Researcher: A phenylalanine on a helix marks this site on the target, a bacterial response regulator receiver protein. The binder is an antibody Fv.

Target: MKKILLVDDSRFVRNTTKKLLIELGYDDSIIYEASTGEEAITIHEKERPDFIFLDLLMPGMGGEEALRQIREKDKDCYISILSSNFQKPVQERVLQSGANLFIEKNINAQKIKEVITAYDSTR

Starting design: VH: QVQLVQSGAEVKKPGASVKVSCRASGYISDRYAISWVRQAPGQGLEWMGWIVLINGFADYSQKLQGRVTMTTDTSTNTVYMELRTLQSDDTAVYYCARFVEDRDYRGSHPGMDVWGQGTTVTVSS VL: DVVMTQSPLSLPVTLGQPASISCRSSQSLVNSLGNTHLNWFQQGPGQSPRRLIYKASNRASGVPDRFSGSGSGTDFTLKISRVEAEDVGVYYCMQDLEDGLTFGGGTKVEIK

Predicted starting complex, target first:
Amino acid sequence: MKKILLVDDSRFVRNTTKKLLIELGYDDSIIYEASTGEEAITIHEKERPDFIFLDLLMPGMGGEEALRQIREKDKDCYISILSSNFQKPVQERVLQSGANLFIEKNINAQKIKEVITAYDSTR
Amino acid sequence: QVQLVQSGAEVKKPGASVKVSCRASGYISDRYAISWVRQAPGQGLEWMGWIVLINGFADYSQKLQGRVTMTTDTSTNTVYMELRTLQSDDTAVYYCARFVEDRDYRGSHPGMDVWGQGTTVTVSS
Amino acid sequence: DVVMTQSPLSLPVTLGQPASISCRSSQSLVNSLGNTHLNWFQQGPGQSPRRLIYKASNRASGVPDRFSGSGSGTDFTLKISRVEAEDVGVYYCMQDLEDGLTFGGGTKVEIK
């Protein structure tokens, strides 16, 4: 993972995720941040990240629509959905829309390791 | 109408630890952190770190990393700041302050908007 | 760390006259979203700090309109258009750009 995009409307979630990535050995990665779906699409078009952490619930364009638009243009980037909504229909819908992983928004070192393991299995 | 009420003054010897509490009243959400700022006598303000009250995520200043720990008790809406291995230059007034993040929501503006009354910690031999 | 430098360190003022305080950051305080992460605080004698200005130029609730903030990038100014006796105290700028918060060294405002 050389280029990572963190998409969440919470500065605290983005800061926590970034610190955990650095602690786990991604201090050489370029970490981009977006707080809306619209910003995520703009940064994706410009920078073409290898990996995206994507929140579903954001003001304006939510994460589901951002996922759809990114996947129209990029089938290769790894997209991990972050959500506090564990309802199976939501989970199934985003995976069917091209998300690679669905994880709980309680970000910690173990969950980041699980994401990295899943990502590495696809390379 | 958020208020932050801190624990009382403390006197400590070098090498000890201190644990200061900050109780928040009013509405609490995941959009707030409690920041800790200290001020040595006659000196300026120094940010120590913050913790999100509702979920316990903490971030510490580089200078104090390894010596400071912040924790929460959601049942009482209280944040604790513990500073270990105290030296005389840790003598200061310790403030808690609410930090509102840059998310657009009702009636709040980002930054440190509400401050506690301060807790004097004196470290002397 | 972002270094915040204030000037002057001490500012004796005459009641009713304007006052101006400078703050400079070691790097731009504008984030990738265009927000300027600069705040101003006042600390009266024996009191906790209180916020005056957020996002470089926005007055906090209850702050008199004689206080104004300006600037962008790395250079910022707090102005008091007409100093009143209650304005004595120490003024601090602060950056809240990501990865730690830092304060300027303070400017002590006193009535001559």

How do they meet?

Modeller: All structures and binding changes here are computed, with no measurement to confirm them. Numbering is sequential along each chain; H: and L: mark the heavy and light chains, and target residues have no prefix.

That phenylalanine, Phe12, lies against H:Ala33, H:Trp50, H:Val52, H:Phe99 and H:Glu101. Its neighbour Arg11 hydrogen-bonds to the CDR-L3 backbone, while salt bridges join H:Asp59 to Lys19 and H:Arg103 to Asp9.

Researcher: What do H:p.Arg103Lys and L:p.Glu98Pro do in the first round?

Modeller: They give a predicted loss, so the starting design remains the current lead. H:Arg103 packs against Asp9 and Ser10 besides forming its salt bridge, and L:Glu98 grazes Arg11. The variant cannot be placed reliably, so its contacts offer no explanation.

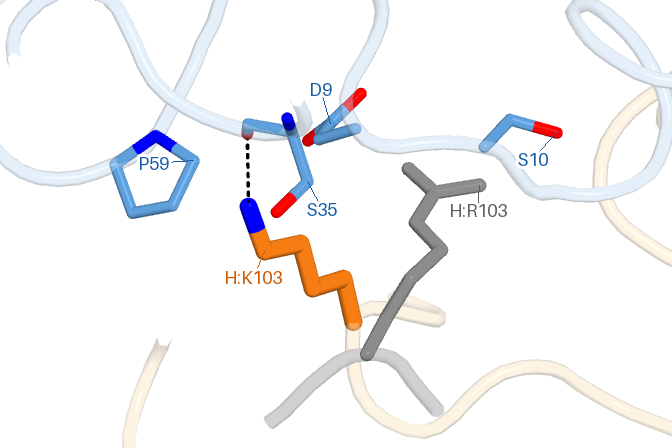
H:p.Arg103Lys near Asp9, Ser10, Ser35 and Pro59, with the old side chain gray, the new one orange and target residues blue. Throughout, dashed lines are the polar contacts of just the one model drawn; only those that persist from model to model count as bonds in the text.

Researcher: And L:p.His37Gln with L:p.Asp99Ser?

Modeller: The pair is predicted to be tolerated, with little change, and is not carried forward. Neither original residue holds a steady target contact. L:Gln37 just reaches Arg11, L:Ser99 stays unengaged, and new packing of L:Leu33 against Ser35 brings no evident benefit.

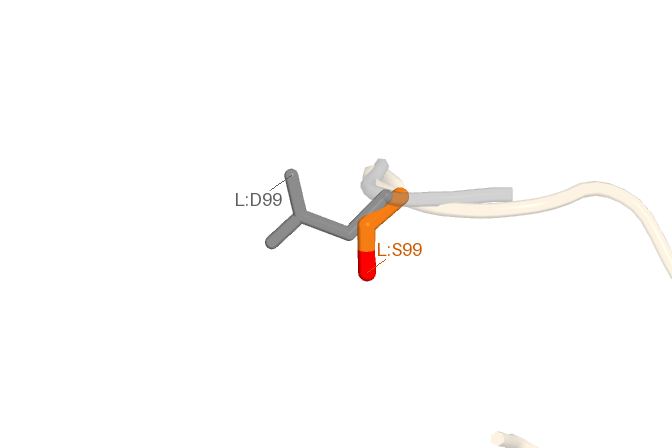
L:p.Asp99Ser, with the old binder overlaid on the new pose and no target residue near enough to draw.

Researcher: How about H:p.Asp102Gly and L:p.Leu97Thr?

Modeller: The modelled interface improves, and this becomes the current lead. H:Gly102 brushes Asp9 and Ser10, where the aspartate had no stable partner, and L:Thr97 keeps the backbone hydrogen bond to Arg11. The pose shifts: H:Glu101 loses a hydrogen bond to Ser10, while H:Asp30 in CDR-H1 now bonds to Asn106 and the Ile107 backbone. Removing a negative charge near Asp9 may help, though neither mutation is isolated.

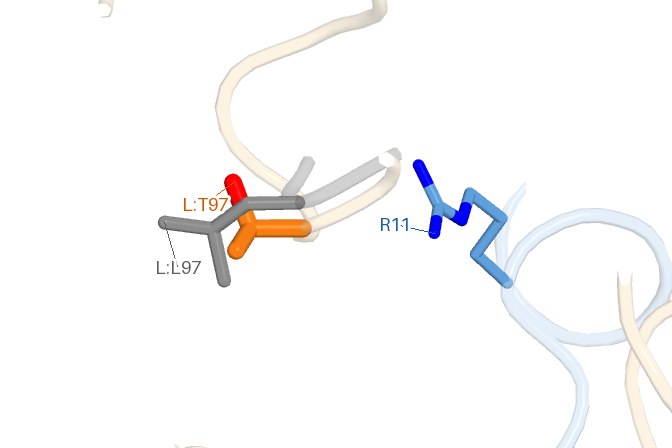
L:p.Leu97Thr beside Arg11, with the old binder overlaid on the new pose.

Researcher: What follows from H:p.Ala58Val and H:p.Phe99Leu?

Modeller: A large predicted loss. The backbone hydrogen bond from H:Ala58 to Lys19 dwindles to a faint touch with valine, the H:Asp59 salt bridge breaks, and H:Phe57 leaves Glu23. H:Leu99 still meets Phe12, but perhaps fits it less well than an aromatic ring.

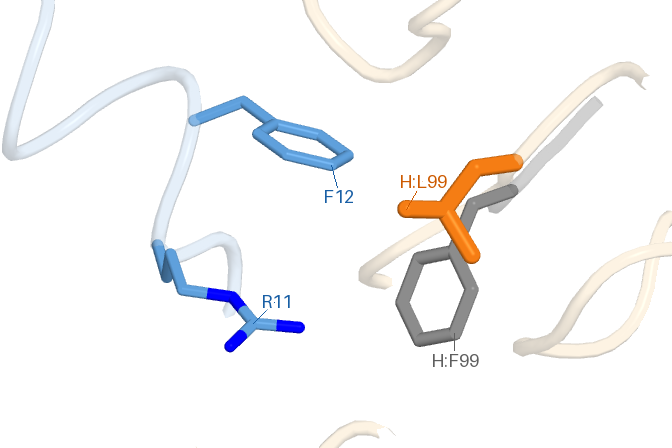
H:p.Phe99Leu with Arg11 and Phe12.

Researcher: What about H:p.Asn55Thr and H:p.Phe57Trp, both in CDR-H2?

Modeller: A large predicted gain carries both into the current lead. H:Thr55 keeps the asparagine's hydrogen bond to Thr16 and adds packing there, plausibly through its methyl group. H:Phe57 lay along Thr16, Lys19, Leu20 and Glu23, whereas H:Trp57 covers Phe12, Asn15 and Lys19. Enclosing Phe12 further with the larger ring may help outweigh the loss of Lys19's bonds to H:Ala58 and H:Asp59.

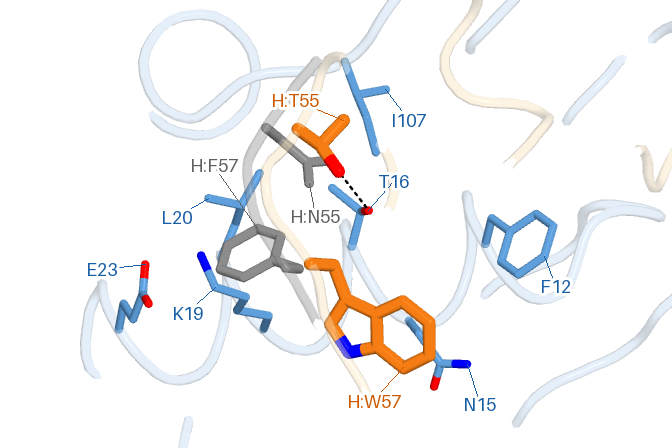
H:p.Phe57Trp and H:p.Asn55Thr among Phe12, Asn15, Thr16, Lys19, Leu20 and Glu23.

Researcher: How does the round with H:p.Glu101His and L:p.Ser32Trp go?

Modeller: The variant underperforms heavily in silico. H:His101 preserves the glutamate's packing and backbone hydrogen bonds around Ser10 and Arg11, but lacks its salt bridge to Arg11. L:Trp32 trades the serine's hydrogen bond to Glu39 for packing against Ser35 and Thr36. Both charged target residues lose a partner, which bulk probably cannot replace.

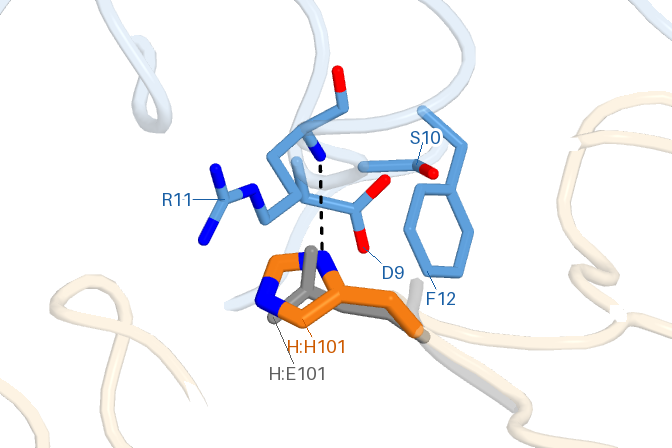
H:p.Glu101His beside Asp9, Ser10, Arg11 and Phe12.

Researcher: And H:p.Tyr32Pro with L:p.Asp99Glu?

Modeller: They are predicted to be very damaging. H:Tyr32 only skims Phe12, proline has no lasting contact, and neither acid at light-chain position 99 engages the target. However, H:Asp30 lets go of Asn106 and Ile107, even as H:Glu101 regains its Ser10 hydrogen bond. Proline may distort CDR-H1.

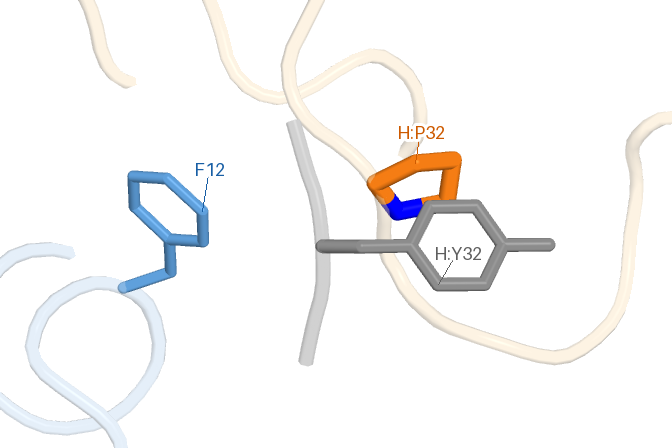
H:p.Tyr32Pro near Phe12.

Researcher: What happens with H:p.Ile54Ala, H:p.Trp57Phe and H:p.Gly102Asp?

Modeller: The modelled interface deteriorates sharply. H:Ala54 lacks the isoleucine's packing against Asn106, H:Phe57 lies on Thr16 and Leu20 instead of the tryptophan's partners, and H:Asp102 loses the glycine's light touch on Asp9 and Ser10. H:Asp30 also disengages. H:Ala58 and H:Asp59 recover their bonds to Lys19, apparently without compensating.

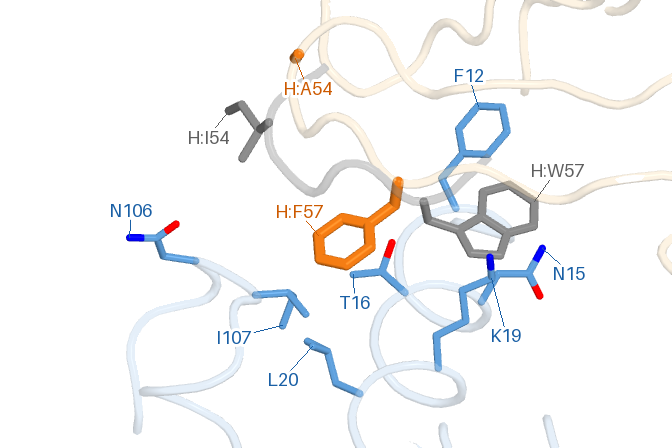
H:p.Trp57Phe and H:p.Ile54Ala with Phe12, Thr16, Lys19, Leu20 and Asn106.

Researcher: And H:p.Trp57Phe paired with L:p.Thr97Leu?

Modeller: The predicted loss is large. Threonine and leucine both make only marginal contact with Arg11 in this comparison. H:Phe57 abandons Phe12 and Asn15 for the stretch from Thr16 to Glu23, and H:Thr55 loses its hydrogen bond. That points to the ring change as the likelier cause, unrescued by a new salt bridge from L:Asp99 to Arg11.

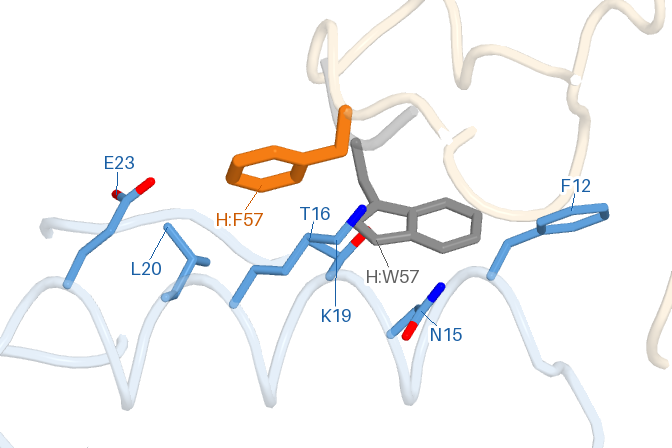
H:p.Trp57Phe alongside Phe12, Asn15, Thr16, Lys19, Leu20 and Glu23.

Researcher: How do H:p.Arg103Lys, H:p.Pro110Val and L:p.Leu33Phe fare?

Modeller: The trio outperforms the current lead in silico and is kept. By now H:Arg103 bonds to Asp9 through its backbone and rests on Leu57; lysine does both and also reaches Met58, a nonpolar surface that may suit its methylene chain. L:Phe33 covers Ser35 and Thr36, where leucine covered Thr36 and Pro59. Neither H:Pro110 nor H:Val110 steadily touches the target. The credit cannot be divided.

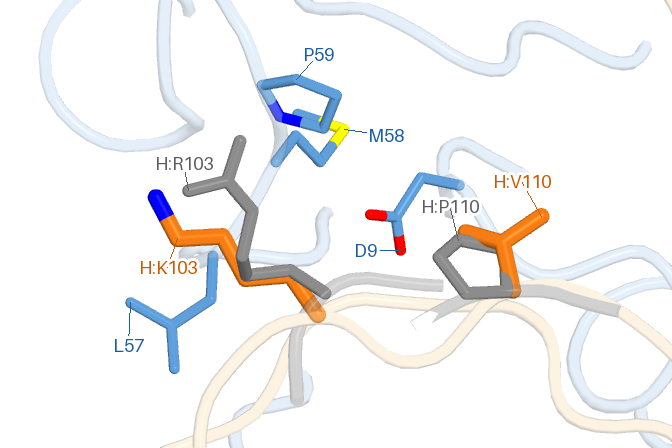
H:p.Arg103Lys and H:p.Pro110Val with Asp9, Leu57, Met58 and Pro59.

Researcher: What of H:p.Thr55Ile and H:p.Asp104Gln?

Modeller: These are predicted to be strongly damaging. H:Ile55 still packs against Thr16 but has no hydroxyl to bond with it. H:Gln104 swaps glancing contacts with Leu57 and Ser84 for one with Asp9. H:Asp30 detaches, and the lost hydrogen bonds seem to outweigh contacts gained by H:Trp57, H:Glu101 and H:Tyr105.

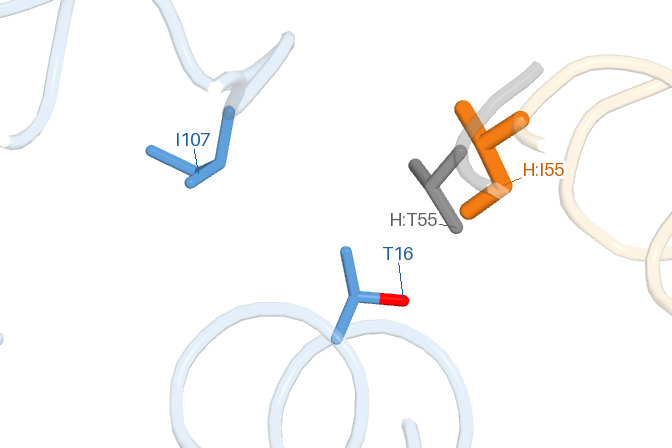
H:p.Thr55Ile near Thr16 and Ile107.

Researcher: And the round with H:p.Arg31Ser and H:p.Trp57Ala?

Modeller: The modelled interface deteriorates greatly. H:Ser31 grazes Phe12 and removes a positive charge close to Lys105, which should ease repulsion. But H:Ala57, though touching Asn15, Thr16 and Lys19, falls short of Phe12, probably a costly gap. The pose shifts and H:Asp30 loses its hold.

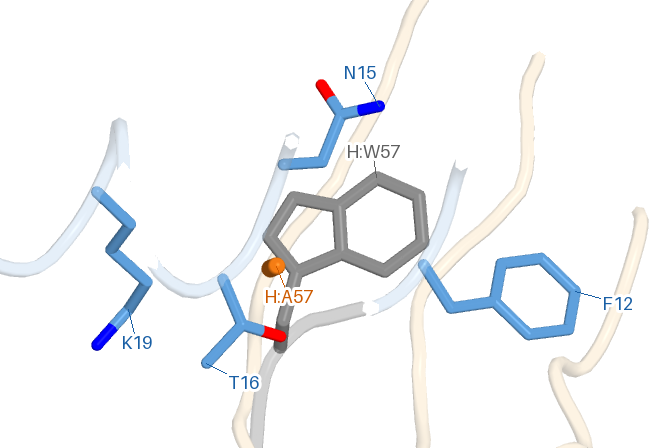
H:p.Trp57Ala with Phe12, Asn15, Thr16 and Lys19.

Researcher: What do H:p.Val52Phe, H:p.Trp57Ile and H:p.Tyr105Ser bring?

Modeller: A steep predicted loss. In the current lead, H:Val52 and H:Trp57 both contact Phe12, and H:Tyr105 rests on Ser84. No trustworthy pose emerges for the variant, so a disrupted fit around Phe12 is only a guess.

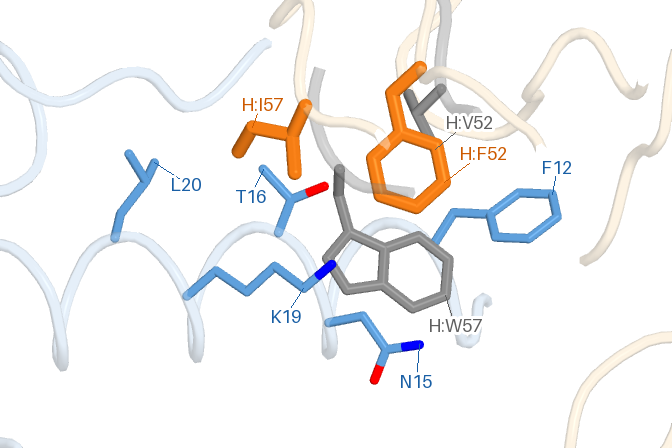
H:p.Trp57Ile and H:p.Val52Phe near Phe12, Asn15, Thr16, Lys19 and Leu20.

Researcher: How about H:p.Trp50Phe with H:p.Phe99Leu?

Modeller: This underperforms in silico by a wide margin. Both smaller side chains still touch Phe12, but H:Phe50 loses the tryptophan's packing against Arg11. The pocket presumably loosens, although leucine's share is unclear because it never appears alone.

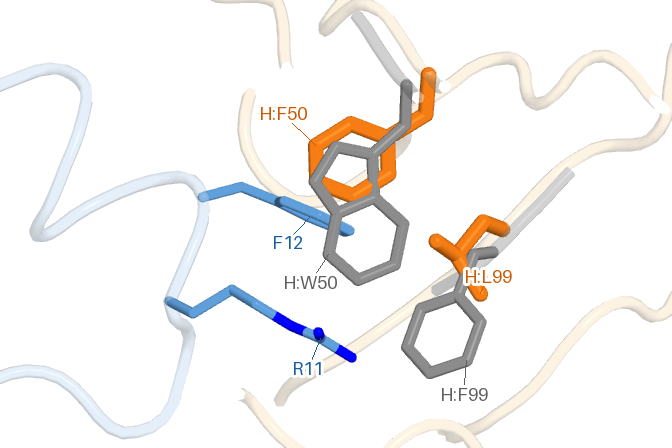
H:p.Trp50Phe and H:p.Phe99Leu beside Arg11 and Phe12.

Researcher: And H:p.Tyr32Asp with H:p.Ala33Trp?

Modeller: The combination is predicted to be severely damaging. Small H:Ala33 sits directly against Phe12, which H:Tyr32 only brushes. Tryptophan might fill the space Phe12 needs, but the variant's placement is too uncertain to show that.

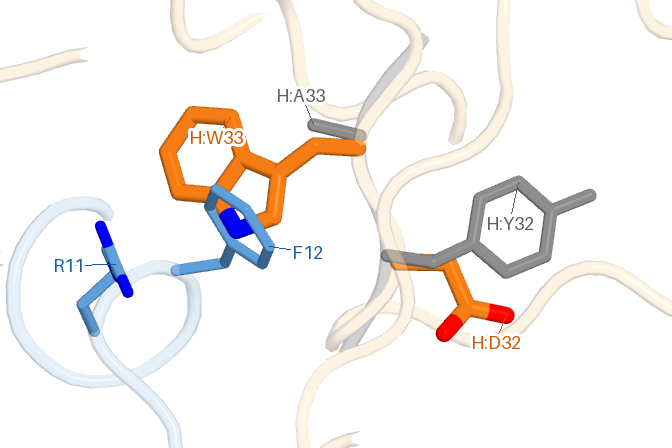
H:p.Ala33Trp and H:p.Tyr32Asp near Arg11 and Phe12, with the variant overlaid on the earlier design's pose.

Researcher: Which design comes out best overall?

Modeller: The one carrying H:p.Asn55Thr, H:p.Phe57Trp, H:p.Asp102Gly, H:p.Arg103Lys, H:p.Pro110Val, L:p.Leu33Phe and L:p.Leu97Thr. It shows a large predicted gain over the start, with a confidently modelled interface.

Final design: VH: QVQLVQSGAEVKKPGASVKVSCRASGYISDRYAISWVRQAPGQGLEWMGWIVLITGWADYSQKLQGRVTMTTDTSTNTVYMELRTLQSDDTAVYYCARFVEGKDYRGSHVGMDVWGQGTTVTVSS VL: DVVMTQSPLSLPVTLGQPASISCRSSQSLVNSFGNTHLNWFQQGPGQSPRRLIYKASNRASGVPDRFSGSGSGTDFTLKISRVEAEDVGVYYCMQDTEDGLTFGGGTKVEIK

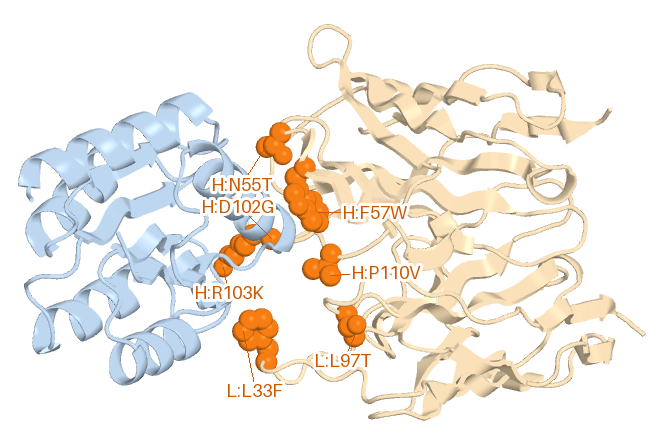
The final complex, with the target pale blue, the binder pale orange and side chains that differ from the start as orange spheres.

Researcher: So what does this target want from a binder?

Modeller: Since mutations come in groups, each preference is an inference. The predictions favor a snug pocket for Phe12, with large aromatics at H:Trp50, H:Trp57 and H:Phe99 and small nonpolar residues at H:Ala33 and H:Val52.

Around it they favor polar partners: acidic H:Glu101 and the CDR-L3 backbone for Arg11, the H:Thr55 hydroxyl for Thr16, L:Ser32 for Glu39, and H:Asp30 for the loop at Asn106 and Ile107. The final model also pairs L:Glu98 with Arg14 and lays H:Lys103, next to flexible H:Gly102, against Leu57 and Met58.

They disfavor shrinking the pocket's aromatics, enlarging its small residues, putting proline at heavy-chain position 32, or trading those hydrogen bonds and the H:Glu101 salt bridge for bulk.